# Reshaping a nanobody against the ribonuclease VapC

The surface this nanobody covered lay on VapC, a bacterial ribonuclease. It was a stretch of strands and loops where methionine, leucine and phenylalanine side chains formed a greasy patch, with charged residues around the rim.

The target sequence: MMKLTLDSSVIIAALRKQEPMHHQCRLLLQQVKEGKYMALESAIVLVEVTAAIRRRTGSRRLARQVRENLLQLDFLFFLELTESRMNSAARIGERVSLKGMDAIIAQVAEEEDSVLVTLDREFAEKVAEIVSVEEVEKLLAEG

The starting nanobody: QVQLVESGGGLVQPGRSLRLSCAASGYTLIDKIVAWYRQAPGKQRELVASILSDGRTAYADSVKGRFTISRDNGKNTVYLQMNSLKPEDTAVYYCNVPSEKYWGQGTQVTVSS

Predicted complex (target, then binder):
Amino acid sequence: MMKLTLDSSVIIAALRKQEPMHHQCRLLLQQVKEGKYMALESAIVLVEVTAAIRRRTGSRRLARQVRENLLQLDFLFFLELTESRMNSAARIGERVSLKGMDAIIAQVAEEEDSVLVTLDREFAEKVAEIVSVEEVEKLLAEG
Amino acid sequence: QVQLVESGGGLVQPGRSLRLSCAASGYTLIDKIVAWYRQAPGKQRELVASILSDGRTAYADSVKGRFTISRDNGKNTVYLQMNSLKPEDTAVYYCNVPSEKYWGQGTQVTVSS
């Protein structure tokens, strides 16, 4: 069984019908809920997704509901932002030219030996030599 | 080398309980994510329950309210308490550390009248 690390773009797309990849990302998140995959996330992703929903919708209630639902989603786990993990993420930032949040997300995939899933092709290309990366569509085709 | 050993399976009547154990040697489970999986004949292995190092748990919908995953700090062991067993729970049960690729032989649970 495959372990995944989803970046915020995948989760936001799963939550918003306006996103071009909405249906595919929603199906992937459903496969996580069903236990086909285990998703291991940086806790920063919870913050990023919640903030994005609040900003894009203007709704405090919807942002809170999203946060609560993600914390309760079976087989999706948010890993702590410890000093050790942040130092490891910073060292990834030494090796690869990344935004800070991207380095934090990549750190989880490196630590857990999970497959990173992102809608950001530049991020995927930059980290492909240090973590396994896969596209949403390919994961859905595998089953 | 790391070894994970599942035990506690058996043949039981519907409505009864079993407690499965996952013990590790050469490896500490306390700071790891540990999961229980099951596989019935001719079916894909499915995730049943998970426990994180901080004690957070998750369960498949089919077992929620009946199964409890837990950790014993002193014994380097993770348990699956299975209550109100149903024939649909018949399977080989495996424990696994998702960050590692280790699988044991599993323990058979058979629920039959």

Residues are numbered sequentially along each chain, not by an antibody scheme. Every structure and every verdict on binding came from computation, and none from measurement. Each round altered the best design so far, which we will call the parent sequence, and was judged against it.

## 1. L52→Q and P98→W

With L52→Q and P98→W, predicted affinity went sharply down. In the parent sequence, L52 in CDR2 had rested against the target's F77, and P98 in CDR3 against its K3. The variant could not be placed reliably, so we had no new contacts to inspect. Glutamine may have been too polar for the ring, or tryptophan too large for the space.

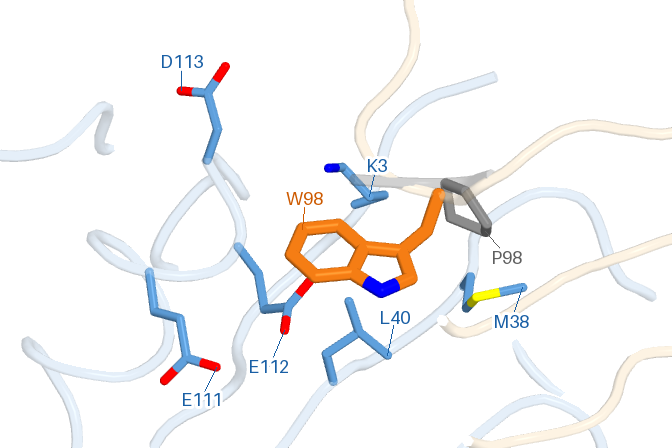
P98→W laid onto the earlier pose near the target's K3, M38 and L40, with the old side chain gray, the new one orange and target residues blue. Each close-up shows one of several predicted models, with close polar atoms joined by dashes; a bond that most other predictions lack is treated as absent in the text.

## 2. Y59→Q and S99→R

For the variant with Y59→Q and S99→R, the modelled interface was weaker. The binder's Y59 had only grazed the target's D74 and F75, and S99 had brushed its K3 and E112. No dependable pose emerged. Arginine might have paired with the glutamate, but it would also have brought positive charge near the lysine.

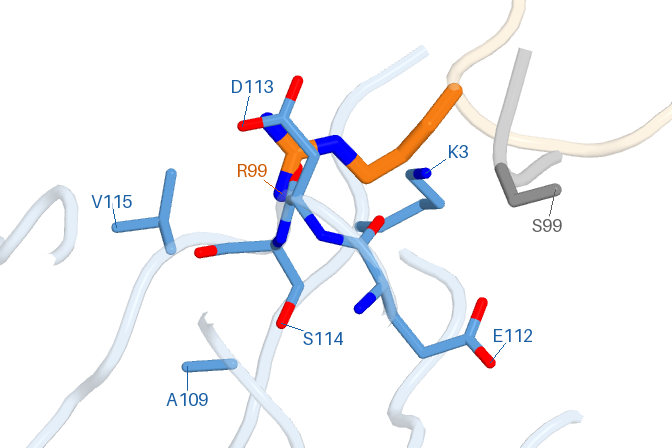
S99→R laid onto the earlier pose, near the target's K3, E112 and D113.

## 3. R56→K and E100→Y

The binder carrying R56→K and E100→Y was predicted to lose affinity. R56 in CDR2 had hydrogen-bonded to the backbone of the target's F78, while E100 in CDR3 had no lasting contact. Lysine kept the charge but offered less reach and fewer hydrogen-bond donors. That was only a possible cause, since the variant's placement was uncertain.

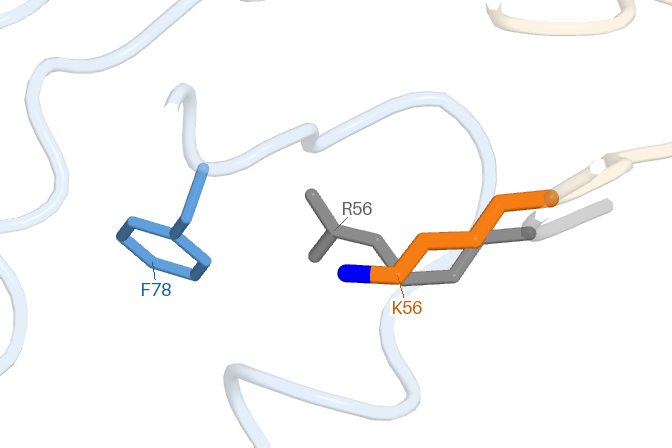
R56→K beside the target's F78.

## 4. L52→F and S99→F

Next we modelled L52→F with S99→F, and the pair appeared to impair binding badly. One new ring replaced the leucine lying on the target's F77, and the other replaced a small serine near its K3 and E112. No convincing complex formed, perhaps because one or both sites lacked room.

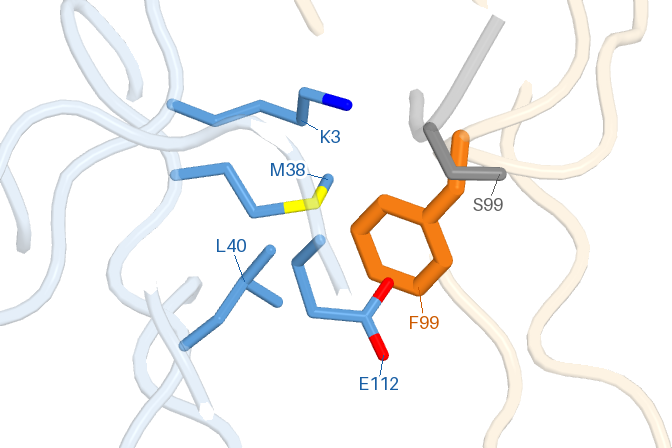
S99→F among the target's K3, M38, L40 and E112.

## 5. R56→S and S99→N

For R56→S and S99→N, the predicted call was much reduced binding. Serine was probably too short to reach the target's F78 backbone as arginine had. Asparagine was a modest change at a marginal contact, but without a trustworthy pose we could not assign the blame.

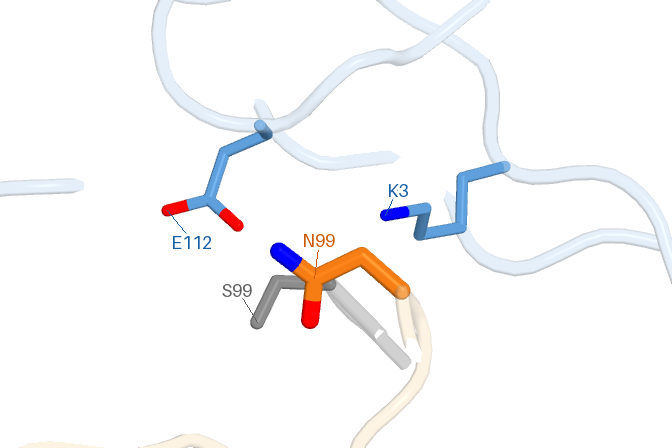
S99→N laid onto the earlier pose, near the target's K3 and E112.

## 6. L52→G and A58→G

The binder with L52→G and A58→G was expected to bind more tightly than the parent sequence. In CDR2, L52 had packed against the target's F77, and A58 against F75 and F77. The glycines made only glancing contact, G52 with F77 and G58 with D74 and F75.

The whole pose shifted, however. The binder's I33 reached F77, its S50 settled against F75, and its R56 traded the backbone of F78 for that of L71. Its P98 lost its packing on K3, and its D61 moved away from the like charge of the target's D74. Removing side chains may have let the binder seat itself better. Both changes were carried forward.

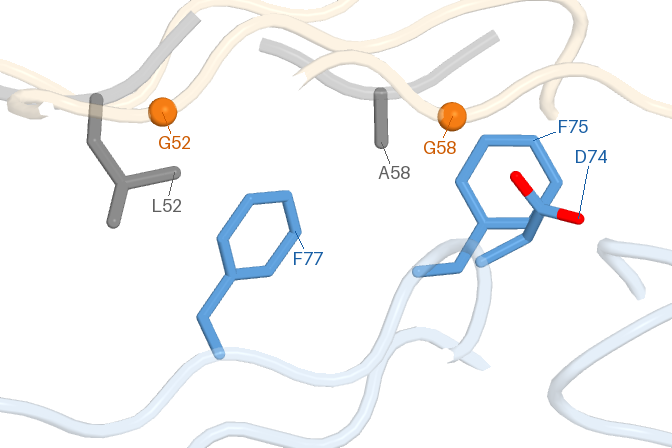
A58→G and L52→G facing the target's D74, F75 and F77.

## 7. S50→I and P98→H

With S50→I and P98→H, computed affinity fell steeply. The binder's S50 had been tucked against the target's F75 and F77, while P98 now touched M38 and made a backbone hydrogen bond to K3. The variant found no secure position. Branched isoleucine may have crowded the rings, or histidine may have disturbed CDR3.

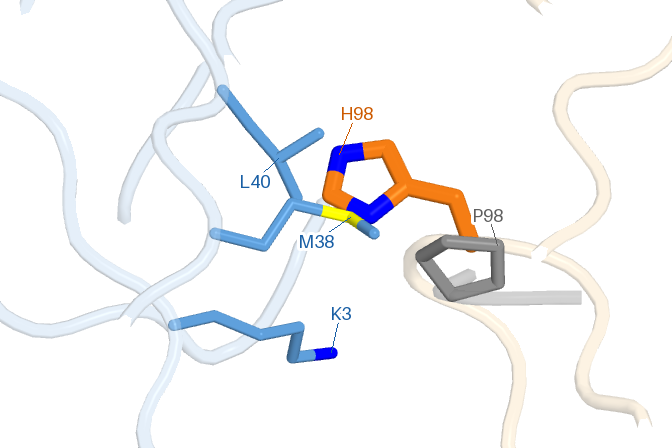
P98→H laid onto the earlier pose, near the target's K3, M38 and L40.

## 8. S50→N and K101→H

For S50→N with K101→H, the interface was predicted to be far poorer. Asparagine put a larger polar group where serine had met the target's F75 and F77. Histidine, usually uncharged, was unlikely to maintain the salt bridge from the binder's K101 to the target's D113. Either could explain why no reliable pose remained.

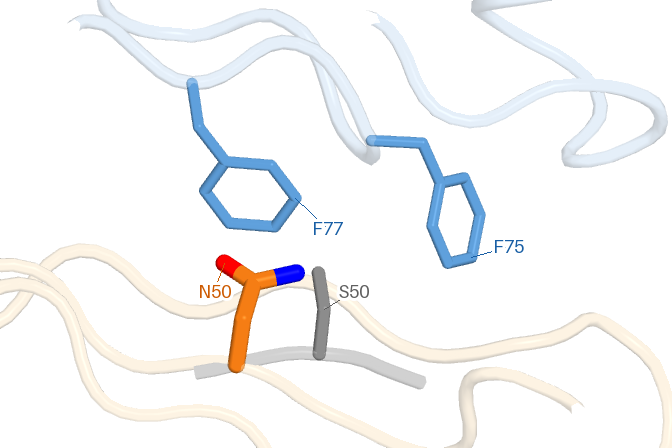
S50→N beside the target's F75 and F77.

## 9. R56→T and G58→W

The R56→T and G58→W variant lost much of its predicted affinity. R56 had lain against the target's L71 and bonded to its backbone, and G58 had skimmed D74 and F75. The new complex was too uncertain to read. Threonine shortened the reach, and tryptophan plausibly blocked the close approach that glycine allowed.

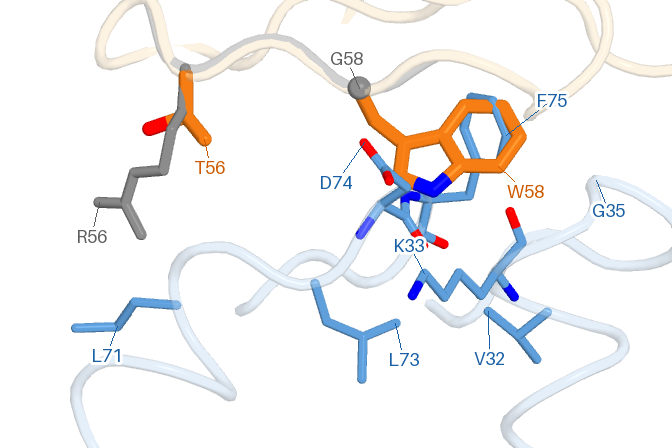
R56→T and G58→W laid onto the earlier pose, near the target's L71, D74 and F75.

## 10. R56→Q

Here we modelled R56→Q alone, and it appeared to leave binding about the same. Glutamine kept the hydrogen bond to the backbone of the target's L71, although it gave up arginine's packing on that residue. The position apparently did not need a positive charge. The parent sequence stayed as it was.

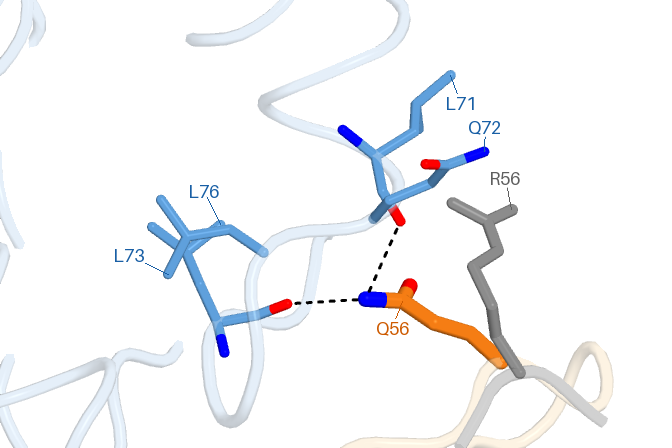
R56→Q near the target's L71, Q72, L73 and L76.

## 11. P98→L

For P98→L, the prediction was reduced binding. Leucine preserved the backbone hydrogen bond to the target's K3 and the packing on M38, and even added contact with L40. The contacts therefore did not explain the loss. Proline restricts the backbone, and its value may have lain in holding CDR3 in shape.

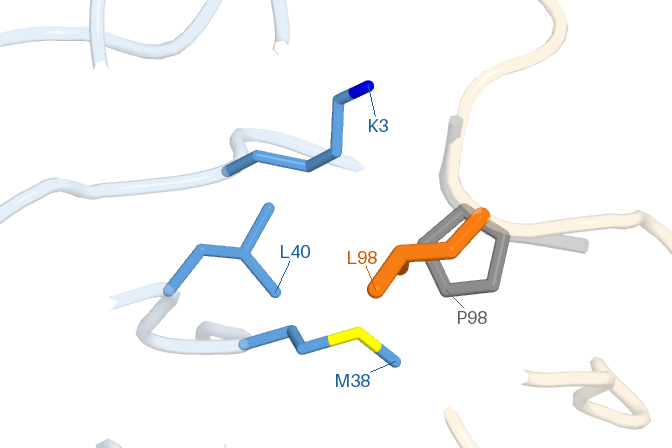
P98→L beside the target's K3, M38 and L40.

## 12. S50→F and Y59→K

The binder with S50→F and Y59→K was expected to bind far less tightly than the parent sequence. S50 had fitted against the target's F75 and F77, where another ring may have been too much. Y59 had hydrogen-bonded to D74 through its backbone, so lysine need not have improved that link. No credible pose was found.

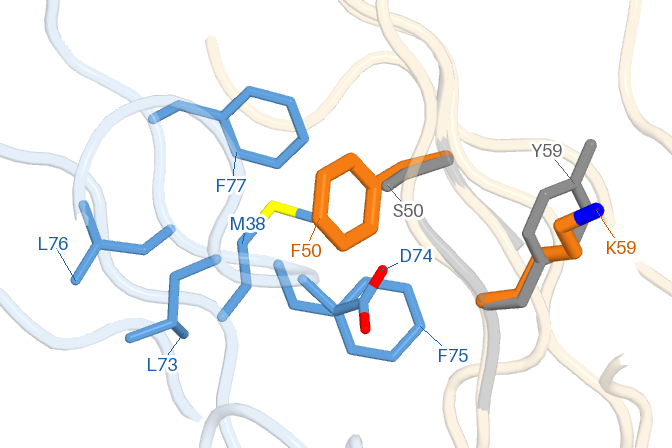
S50→F and Y59→K laid onto the earlier pose, near the target's D74, F75 and F77.

## 13. P98→E and S99→Y

With P98→E and S99→Y, predicted affinity dropped a long way. The proline had engaged the target's K3 and M38, and the serine had just reached E112. Glutamate might have attracted the lysine, yet the binder could not be positioned with confidence. Lost loop rigidity or tyrosine's bulk may have outweighed any attraction.

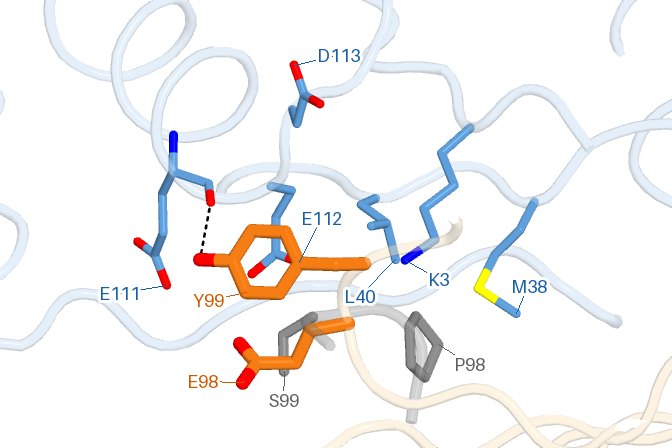
P98→E and S99→Y near the target's K3, M38, L40 and E112.

## 14. R56→Q and E100→D

For R56→Q with E100→D, the modelled interface was stronger. Where arginine had engaged the target's L71, glutamine bonded to the backbones of L71 and L76 and lay against F77. The binder's I33 gained packing on M38, and its S99 a hydrogen bond to E112.

Neither acid at binder position 100 touched the target steadily. Since R56→Q alone had been neutral, aspartate seemed to help indirectly, at least in this pairing, perhaps by adjusting CDR3. Both changes entered the parent sequence.

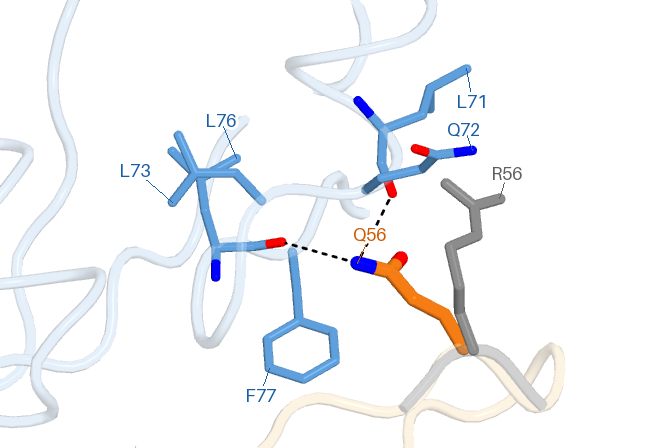
R56→Q near the target's L71, L76 and F77.

## 15. I33→L and G58→A

The variant with I33→L and G58→A was computed to lose affinity heavily. I33 in CDR1 had packed on the target's M38 and F77, and G58 had lain just within reach of D74 and F75. These conservative changes left no reliable pose. Alanine had been accommodated in the starting design, so the trouble may have been leucine's different branching, or an extra methyl in the shifted interface.

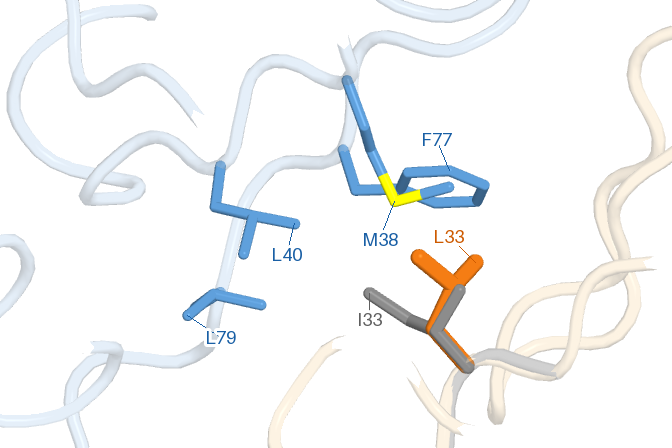
I33→L laid onto the earlier pose, near the target's M38, L40 and F77.

## 16. G52→L

We then modelled G52→L, restoring the original residue, and it appeared to enhance binding. Glycine had hardly met the target's F77, whereas leucine packed against it, presumably burying more of the ring. The binder's I33 moved from F77 to L40, and its Q56 bonded to the F78 backbone.

There were apparent costs: the binder's Y37 left the target's M1, its S50 left F77, and its D61 again approached D74. Leucine was nevertheless carried forward. A change accepted as half of a pair had proved worth undoing in a later background.

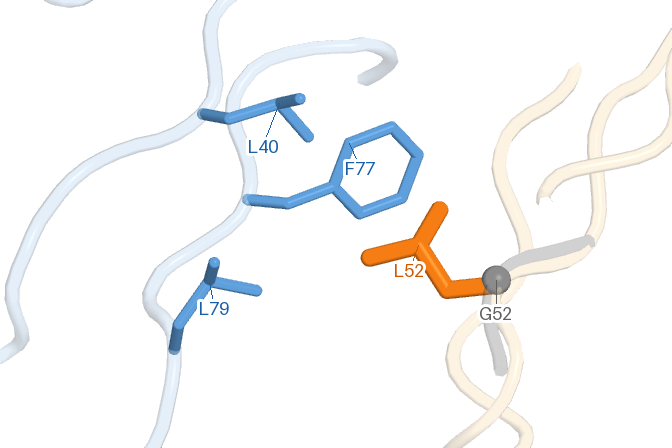
G52→L near the target's L40, F77 and L79, with the old binder laid onto the new pose.

## 17. D31→G and Q56→R

For D31→G and Q56→R, the predicted verdict was much weaker binding. Binder position 31, in CDR1, had no steady contact before or after. Arginine kept the bond to the target's F78 backbone but lost glutamine's packing on F77. The binder's P98 also left the target's M1, while its Y37 picked up M2. These small differences hardly explained so large a fall, and glycine may also have loosened CDR1.

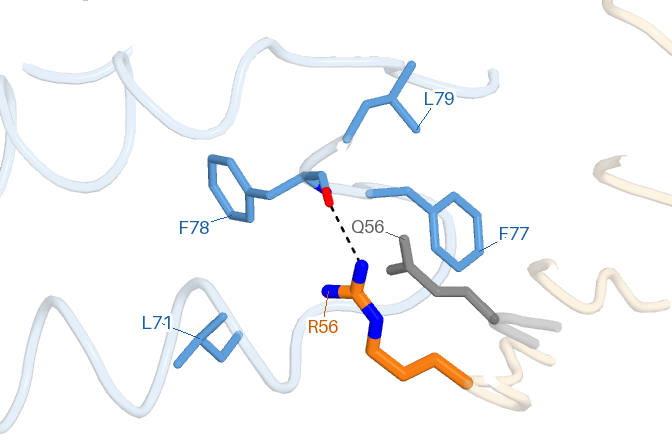
Q56→R near the target's F77, F78 and L79.

## 18. Y59→K and S99→E

The binder with Y59→K and S99→E was expected to hold the target far more weakly than the parent sequence. Y59 had made a backbone hydrogen bond to the target's D74, and S99 had lightly touched its K3. Each new charge looked complementary to its neighbor, but no dependable complex resulted. Nearby opposite charges evidently did not guarantee a useful salt bridge.

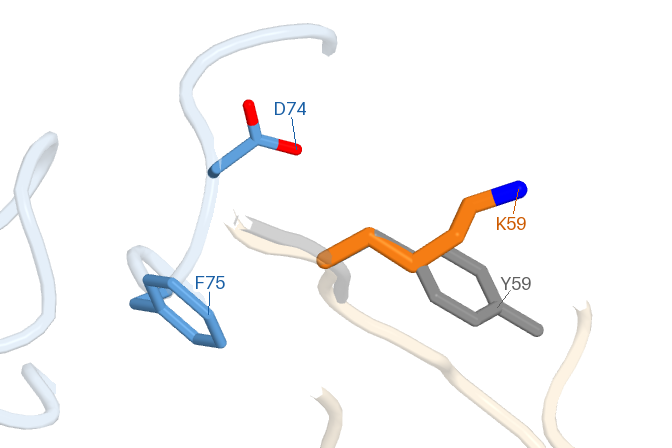
Y59→K beside the target's D74 and F75.

## What the predictions favored on this surface

The best design came from round 16 and differed from the start by R56→Q, A58→G and E100→D. It was predicted to bind far better than the starting nanobody, with moderate confidence in the interface.

Its sequence: QVQLVESGGGLVQPGRSLRLSCAASGYTLIDKIVAWYRQAPGKQRELVASILSDGQTGYADSVKGRFTISRDNGKNTVYLQMNSLKPEDTAVYYCNVPSDKYWGQGTQVTVSS

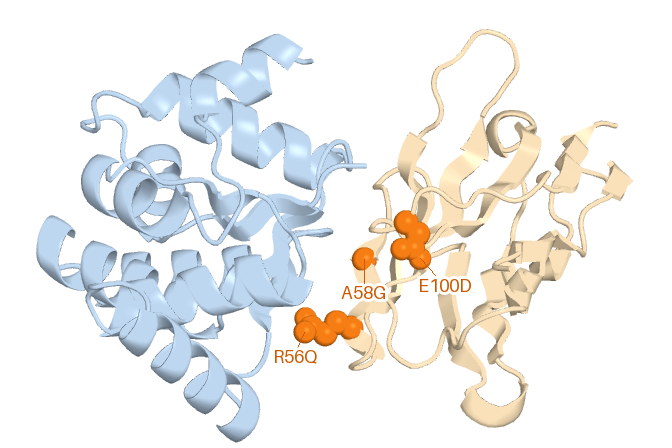
The whole final complex, with the target pale blue, the binder pale orange and the side chains that differ from the start as orange spheres.

The predictions favored medium-sized aliphatic side chains over the target's greasy patch. The binder's I33 covered M38 and L40, its L52 covered F77, and its framework L47 met M1, G35 and F75. Binder P98 lay on M1 and K3, and outperformed leucine in a direct comparison.

Polar contacts completed the interface. Glutamine at binder position 56 offered both a hydrogen bond to the F78 backbone and packing on F77. The target's D74 received a backbone hydrogen bond from Y59 and a salt bridge from K64, although the binder's D61 remained a like charge nearby. Aspartate was favored at binder position 100 despite making no steady contact.

What the predictions discouraged was added bulk at binder positions 50, 58 and 99, and replacing P98 or Y59. Most of that evidence came from paired changes, so it cautioned against those combinations more firmly than against any one residue. Overall, this target favored a close fit around its phenylalanines, with small serines and a glycine leaving room for a few well-placed hydrophobic side chains.